The target is a bacterial DUF86 domain-containing protein.

Target sequence: MDQVILAEKLESLRRCVQRIEDKTPKDIGSLVRDIDLQDILVVNLTRAVQISIDIGSHIISSANQPMPQTMGDVFTKLQELGAISLDTSERLKKAVGFRNIAVHNYEVINWEIVYAICRNSLRDFRQFAQEICRYAVL

Starting nanobody sequence: EVQLVESGGGLVQPGRSLTLSCAASGFSGDVYTMGWYRQAPGKQRELVAAITRTSIDYADSVKGRFTISRDNAKNSIYLQMNSLRPEDTALYYCAAFDNGIPWPGLYWGQGTQVTVSS

Folding the sequences together gives this model.
Amino acid sequence: MDQVILAEKLESLRRCVQRIEDKTPKDIGSLVRDIDLQDILVVNLTRAVQISIDIGSHIISSANQPMPQTMGDVFTKLQELGAISLDTSERLKKAVGFRNIAVHNYEVINWEIVYAICRNSLRDFRQFAQEICRYAVL
Amino acid sequence: EVQLVESGGGLVQPGRSLTLSCAASGFSGDVYTMGWYRQAPGKQRELVAAITRTSIDYADSVKGRFTISRDNAKNSIYLQMNSLRPEDTALYYCAAFDNGIPWPGLYWGQGTQVTVSS
């Protein structure tokens, strides 16, 4: 397990989530009216999910385990290895679900749901980072 | 709150030596992983040397010429750079991983310039 690679990926995740926090407006009306802001939040949410997958894939590969076939199964495997809690695994799997909707059905995105994620669910990525940090002994 | 202060950069002739220093303060957690990165003009930032909990790592281009060390009393690291070459010219950054709250993360200093030129 390369601790420098993990530290760099965890920092990228932190910057990505910080960008979402900085750009999340105080009210949903501002989000609905601003297509540039919509794009910024969705891109960074999608990126945060991908970075979390990349961290998980690095750990699974370093443990000489078979690579999971789906993005969601990466978090299941991390939980089985003891790297993250069941609660964190389940929350990050839901984030994969959102990412898949955003990629395939952007035109029908429910911006109330995006806003709620940006306001209330960024802590799931923070918890993931903390658990990975403890597991990797960073 | 987190501060990383680099020093020791400068202009030197090829074949000479420099020692870089980095003092780290303001971390909320423990700091086990620290290192030196560099960025030359037009290039991406690259790892030069790192001390982790389990290892010391060097970029291949500096092995045998550079030595990273750590002051056990403080969160400080040093980079002894011997046999400097023009390709070592870069802005050198100290980096440190804070494993604390609210978010574990890798923090960067402002950088110290090293220029190797005749």
């Amino acid at each position: 397990m390369d601790q420098v690679i993990l530290a760099e990926k965890l920092e990228s995740l932190r910057r990505c989530v910080q960008r979402i926090e900085d750009k999340t407006p105080k009210d949903i009306g501002s989000l609905v009216r601003d297509i540039d802001l919509q794009d910024i939040l969705v891109v960074n949410l999608t990126r945060a999910v991908q970075i979390s997958i990349d961290i998980g894939s690095h750990i699974i590969s370093s443990a000489n385990q078979p690579m999971p076939q789906t993005m969601g199964d990466v978090f299941t495997k991390l939980q089985e290895l003891g790297a993250i809690s069941l609660d964190t695994s389940e929350r990050l799997k839901k984030a994969v679900g959102f990412r898949n909707i955003a990629v395939h059905n952007y035109e029908v995105i429910n911006w109330e749901i995006v806003y709620a994620i940006c306001r209330n669910s960024l802590r799931d990525f923070r918890q993931f980072a903390q658990e990975i940090c403890r597991y990797a002994v960073l | 709150e987190v501060q990383l202060v680099e020093s020791g950069g400068g202009l030197v002739q090829p074949g000479r030596s420099l020692t870089l220093s980095c003092a780290a303060s303001g971390f909320s957690g423990d700091v086990y992983t620290m290192g030196w990165y560099r960025q030359a003009p037009g290039k991406q930032r690259e790892l030069v040397a790192a001390i982790t909990r389990t290892s010391i790592d060097y970029a291949d281009s500096v092995k045998g010429r550079f030595t990273i060390s750590r002051d056990n009393a403080k969160n400080s690291i040093y980079l002894q750079m011997n046999s400097l070459r023009p390709e070592d010219t870069a802005l050198y950054y100290c980096a440190a991983f804070d494993n604390g709250i609210p978010w574990p993360g890798l923090y960067w200093g402002q950088g110290t310039q090293v220029t190797v030129s005749s």

All structures and binding outcomes here come from computer prediction, not laboratory measurement.

## Trial 1: Position 106

In the binder's CDR3 loop, L106 rests against target E8 and E11, and its backbone hydrogen-bonds to E11. What does changing L to R at position 106 do?

Predicted binding is much weaker, so the starting design remains the template, the best design so far. No reliable pose emerges. Although arginine could complement the glutamates, its long, charged side chain may fit poorly here.

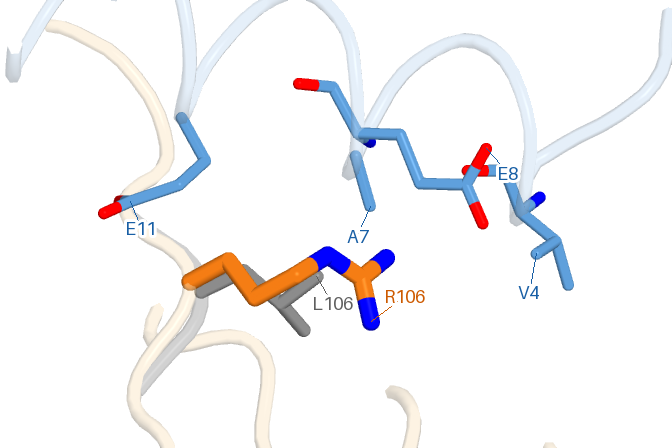
L to R at position 106, overlaid on the template's pose near target V4, A7, E8 and E11, with the old side chain gray, the new one orange and target residues blue. The close-ups each come from a single predicted structure, whose polar contacts are dashed; some don't hold up in repeat predictions, and the text doesn't count them.

## Trial 2: Position 53

R53, in CDR2, touches target V137 and hydrogen-bonds to its backbone. How does R to K at position 53 fare?

It underperforms badly in silico, with no dependable placement on the target. Lysine keeps the charge, so arginine's reach and broad hydrogen-bonding tip may be what matters.

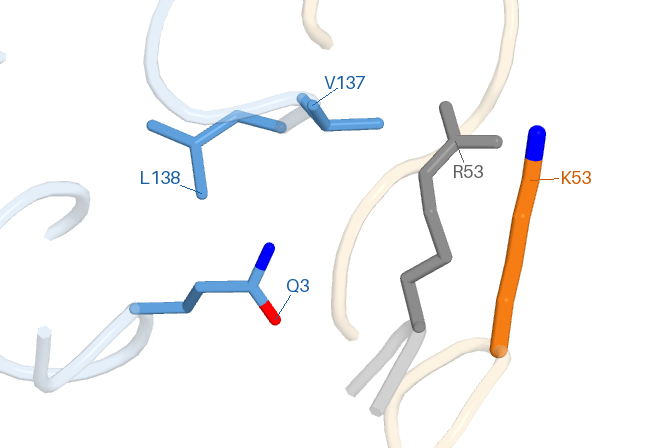
R to K at position 53, overlaid on the template's pose near target Q3, V137 and L138.

## Trial 3: Positions 102 and 103

The backbone of binder P102 hydrogen-bonds to target Q130, while binder W103 nestles among target L13, R14, V17, F125, R126 and A129. What follows from P to R at position 102 with W to D at position 103?

The modelled interface deteriorates sharply, leaving the pose uncertain. Putting a small acid in a largely hydrophobic patch is a plausible cause, though neither change is isolated.

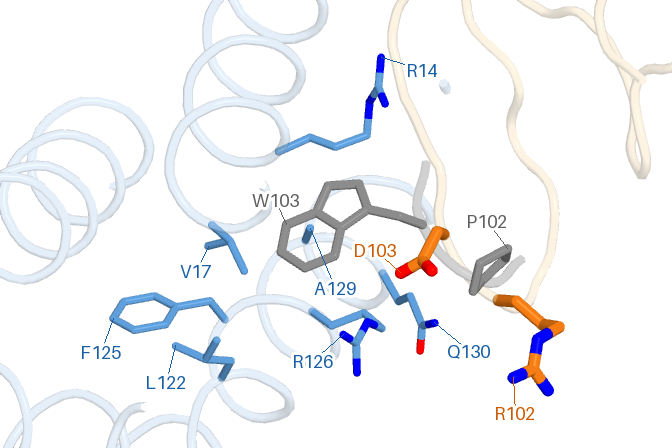
P to R at position 102 and W to D at position 103, overlaid on the template's pose near target R14, V17, F125 and Q130.

## Trial 4: Positions 29 and 101

G29, in CDR1, has no consistent target contact, and binder I101 only grazes target Q130. What happens with G to F at position 29 and I to L at position 101?

Predicted affinity is far lower, and no clear binding arrangement appears. The contacts do not explain this; altered loop shape is one possibility.

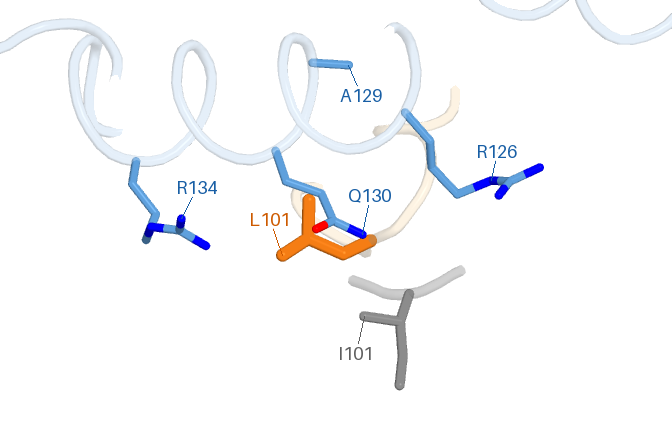
I to L at position 101, overlaid on the template's pose near target R126, A129, Q130 and R134.

## Trial 5: Positions 53 and 102

Binder R53 and P102 hydrogen-bond to target V137 and Q130, respectively. How does R to N at position 53 combine with P to R at position 102?

The pair is computed to be strongly unfavorable and yields no trustworthy pose. Asparagine may be too short to reach target V137, but either change could be responsible.

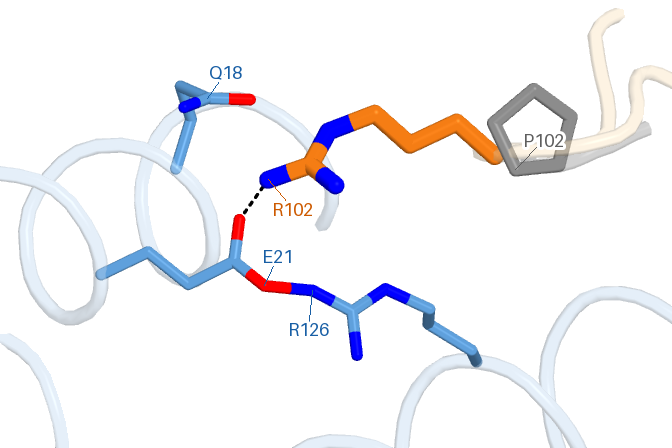
P to R at position 102, with target Q18, E21 and R126.

## Trial 6: Position 99

Binder N99 hydrogen-bonds to the backbone of L138, the target's C-terminal residue. What is the effect of N to R at position 99?

Predicted binding is stronger, and this variant becomes the template. R99 trades the hydrogen bond for packing against target C133 and L138, and binder Y32 now meets target V137 and L138. Binder R53 loses its bond to target V137 but gains a backbone bond to target Q3, while binder F97 leaves target C133. A long, positive side chain may suit the hydrophobic residues and terminal carboxylate here.

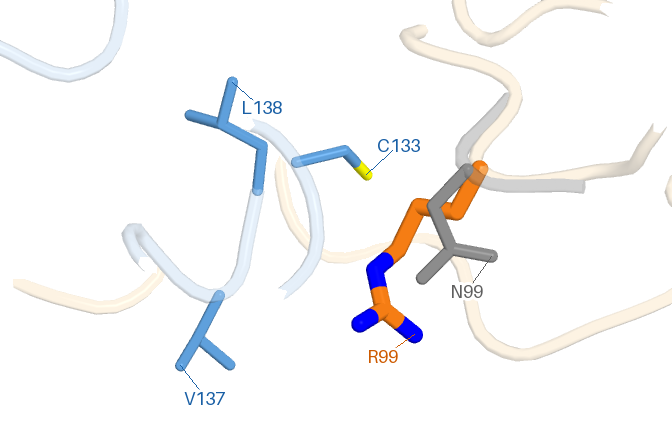
N to R at position 99, with target C133, V137 and L138.

## Trial 7: Positions 33 and 106

Binder T33 brushes target L138, while binder L106 lies against target A7, E8 and E11. What comes of T to I at position 33 with L to F at position 106?

The modelled interface improves, and both changes carry forward. I33 packs against target Q3 and L138, and F106 keeps leucine's contacts, including the backbone bond. Binder R53 gains hydrogen bonds to the backbone of target A136 and V137, while binder T52 loses one to target Q3. Added hydrophobic surface probably helps, though the credit cannot be divided.

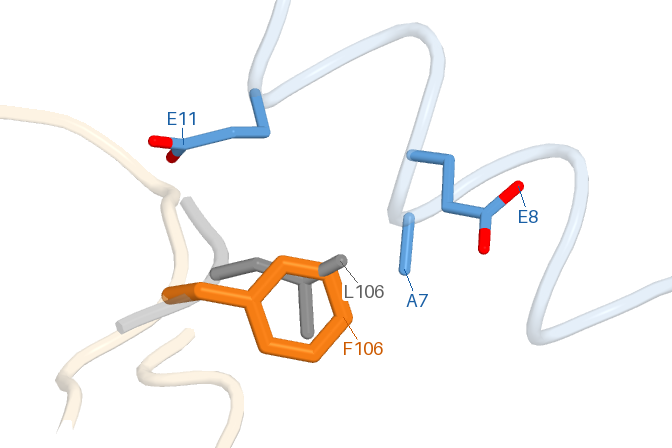
L to F at position 106, with target A7, E8 and E11.

## Trial 8: Positions 97 and 99

Binder F97 contacts target A7, L10 and L138, and binder R99 contacts target C133 and L138. How do F to M at position 97 and R to K at position 99 perform together?

They underperform severely in silico, and the binder cannot be placed reliably. Hydrophobicity and charge are broadly preserved, suggesting that shape matters at one or both positions.

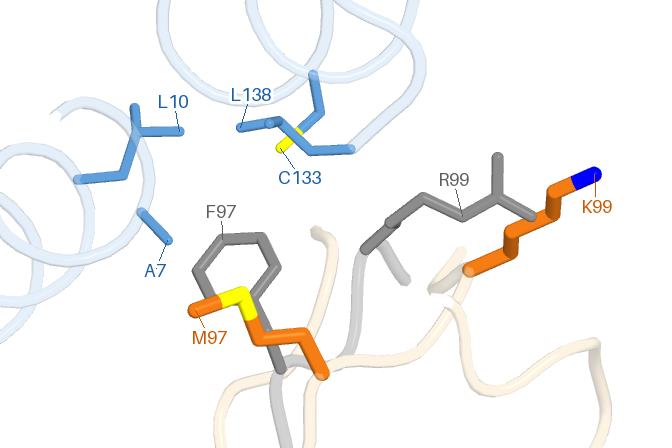
F to M at position 97 and R to K at position 99, overlaid on the template's pose near target A7, L10, C133 and L138.

## Trial 9: Position 102

In the current template, binder P102 only skims target R126 and Q130. What does P to G at position 102 bring?

Predicted affinity is higher, and the change joins the template. The backbone of G102 hydrogen-bonds to target Q130, as proline's does in the starting design. Glycine's flexibility may let the loop settle more comfortably against this helix.

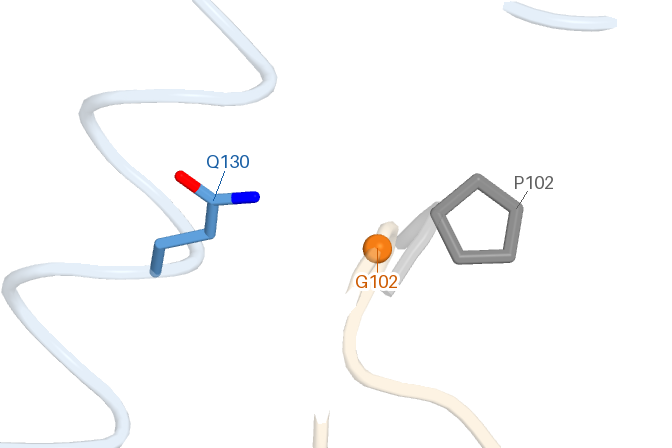
P to G at position 102, with target Q130.

## Trial 10: Positions 103 and 104

Binder W103 covers target L13, R14, V17, F125 and R126, and binder P104 sits on target A129, Q130 and C133. What results from W to F at position 103 with P to I at position 104?

The pair is computed to be unfavorable, so the template stays. F103 retains only target R14, and binder G102 loses its bond to target Q130. I104 adds target L10 to proline's contacts, and binder F97 regains target C133. These gains apparently cannot offset the losses, though the two changes' effects are not separated.

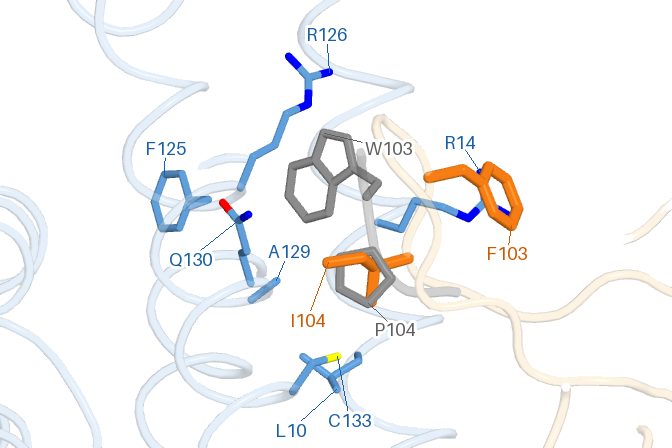
W to F at position 103 and P to I at position 104, with target L10, R14, F125, Q130 and C133.

## Trial 11: Position 104

With binder P104 against target A129, Q130 and C133, what does P to V at position 104 do alone?

Predicted binding is far weaker, with no convincing pose. Valine is similar in size, so proline's ring may be valuable for holding the bend of CDR3.

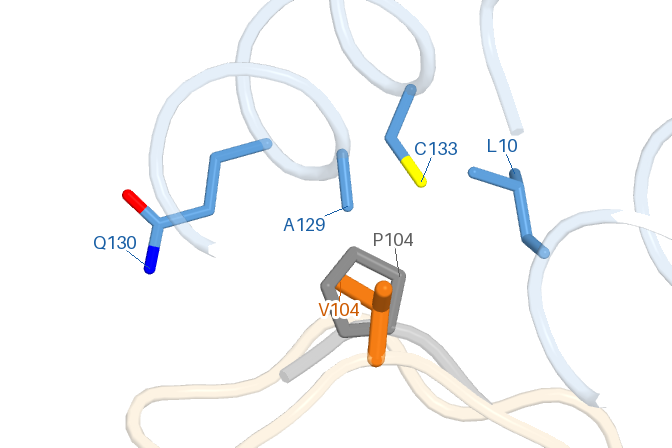
P to V at position 104, with target L10, A129, Q130 and C133.

## Trial 12: Position 97

Binder F97 bridges target A7 and L10, on a helix, and L138, on the tail. How does F to T at position 97 turn out?

The modelled interface deteriorates greatly, and no well-defined complex results. Small, polar threonine probably cannot fill the hydrophobic space that the ring occupies.

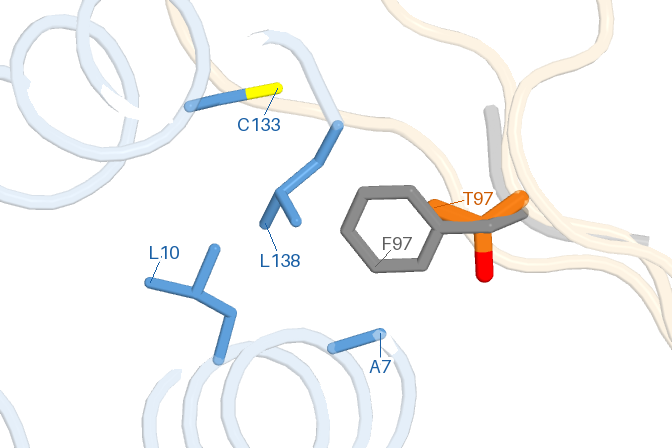
F to T at position 97, overlaid on the template's pose near target A7, L10, C133 and L138.

## Trial 13: Position 55

S55, in CDR2, hydrogen-bonds to the backbone of target M1. What happens with S to F at position 55?

Predicted affinity is much lower. F55 exchanges the bond for packing against target M1 and V4. Binder Y32 shifts from target V137 to Q3, and binder R99 picks up target C133, while binder I33 and L47 lose target L138 and M1, respectively. The lost bond and the ring's bulk may unsettle this edge of the interface.

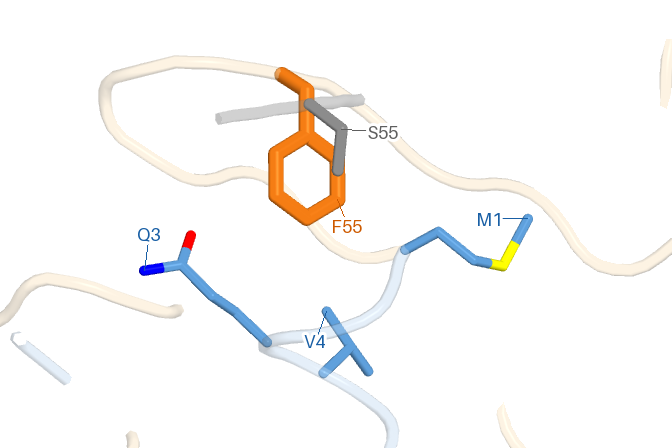
S to F at position 55, with target M1, Q3 and V4.

## Trial 14: Position 99

Binder R99 leans on target L138 in the template. What does reversing its charge, with R to D at position 99, do?

The change is computed to be highly unfavorable. D99 makes only glancing contact with target C133. Binder R53 and S55 lose their bonds to target A136 and M1, respectively, binder L47 leaves target M1, and binder D57 comes near the like-charged target D2. Aspartate is probably too short to pack here and may be repelled by the target's terminal carboxylate.

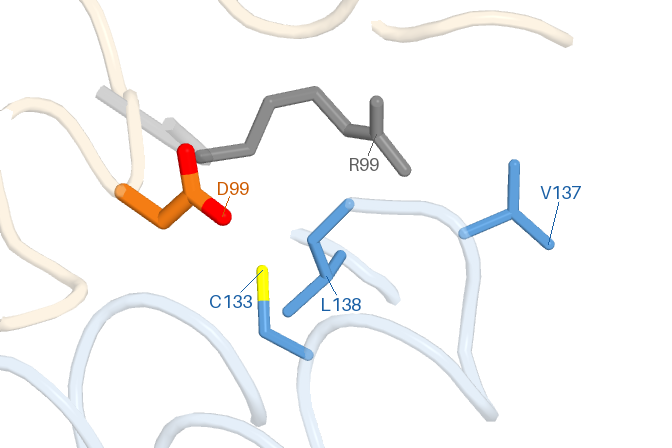
R to D at position 99, with target C133, V137 and L138.

## Trial 15: Position 102

Binder G102 hydrogen-bonds through its backbone to target Q130. How does G to T at position 102 compare?

It underperforms the template in silico. T102 keeps the bond, although binder S55 loses its own to target M1. The local contacts offer no explanation; a branched side chain may restrict the turn.

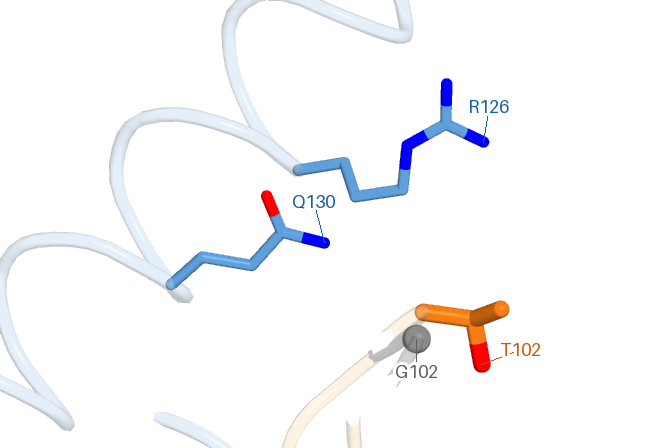
G to T at position 102, with target R126 and Q130.

## Trial 16: Positions 103 and 104

Binder W103 spans the target helices bearing R14 and F125, and binder P104 meets target A129, Q130 and C133. What follows from W to S at position 103 with P to F at position 104?

Predicted binding is much weaker, and the pose is unresolved. Removing the large ring, crowding the neighboring site or losing proline's constraint could each contribute.

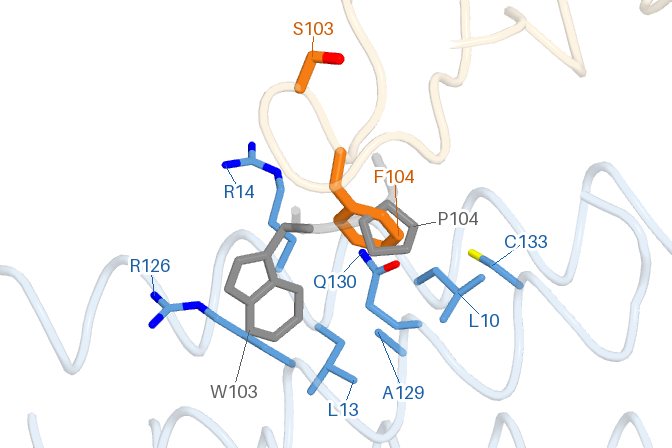
W to S at position 103 and P to F at position 104, with target L10, L13, R14, R126 and C133.

## What the predictions favor

The best design is the template from trial 9, with far higher predicted affinity than the start. It carries T to I at position 33, N to R at position 99, P to G at position 102 and L to F at position 106.

Final sequence: EVQLVESGGGLVQPGRSLTLSCAASGFSGDVYIMGWYRQAPGKQRELVAAITRTSIDYADSVKGRFTISRDNAKNSIYLQMNSLRPEDTALYYCAAFDRGIGWPGFYWGQGTQVTVSS

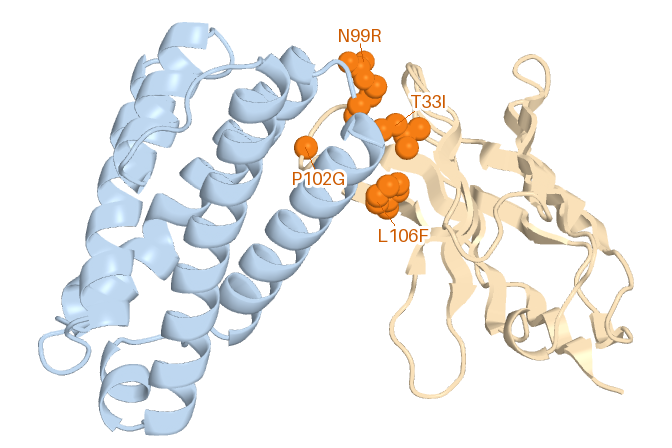
The whole final complex, with the target pale blue, the binder pale orange and side chains that differ from the start as orange spheres.

The predictions favor an interface carried mainly by the binder's CDR3. It needs a large aromatic at 103 spanning two target helices, proline at 104, and an aromatic ring at 97 against target A7, L10 and L138. Flexible glycine is preferred at binder position 102, and long, positive arginine at 99, beside the target's tail. Hydrophobic I33 and F106 in the binder are favored as a pair. In CDR2, R53 and the small, polar S55 hydrogen-bond to the backbone at the two ends of the target chain.

In the binder, the predictions argue against arginine at 106, an acid at 99, a bulky ring at 55 and a small polar residue at 97. Paired changes also warn against shrinking 103, or combining phenylalanine at 29 with leucine at 101. Even lysine at 53 and valine at 104 are computed to be very costly, so matching charge or size alone appears insufficient.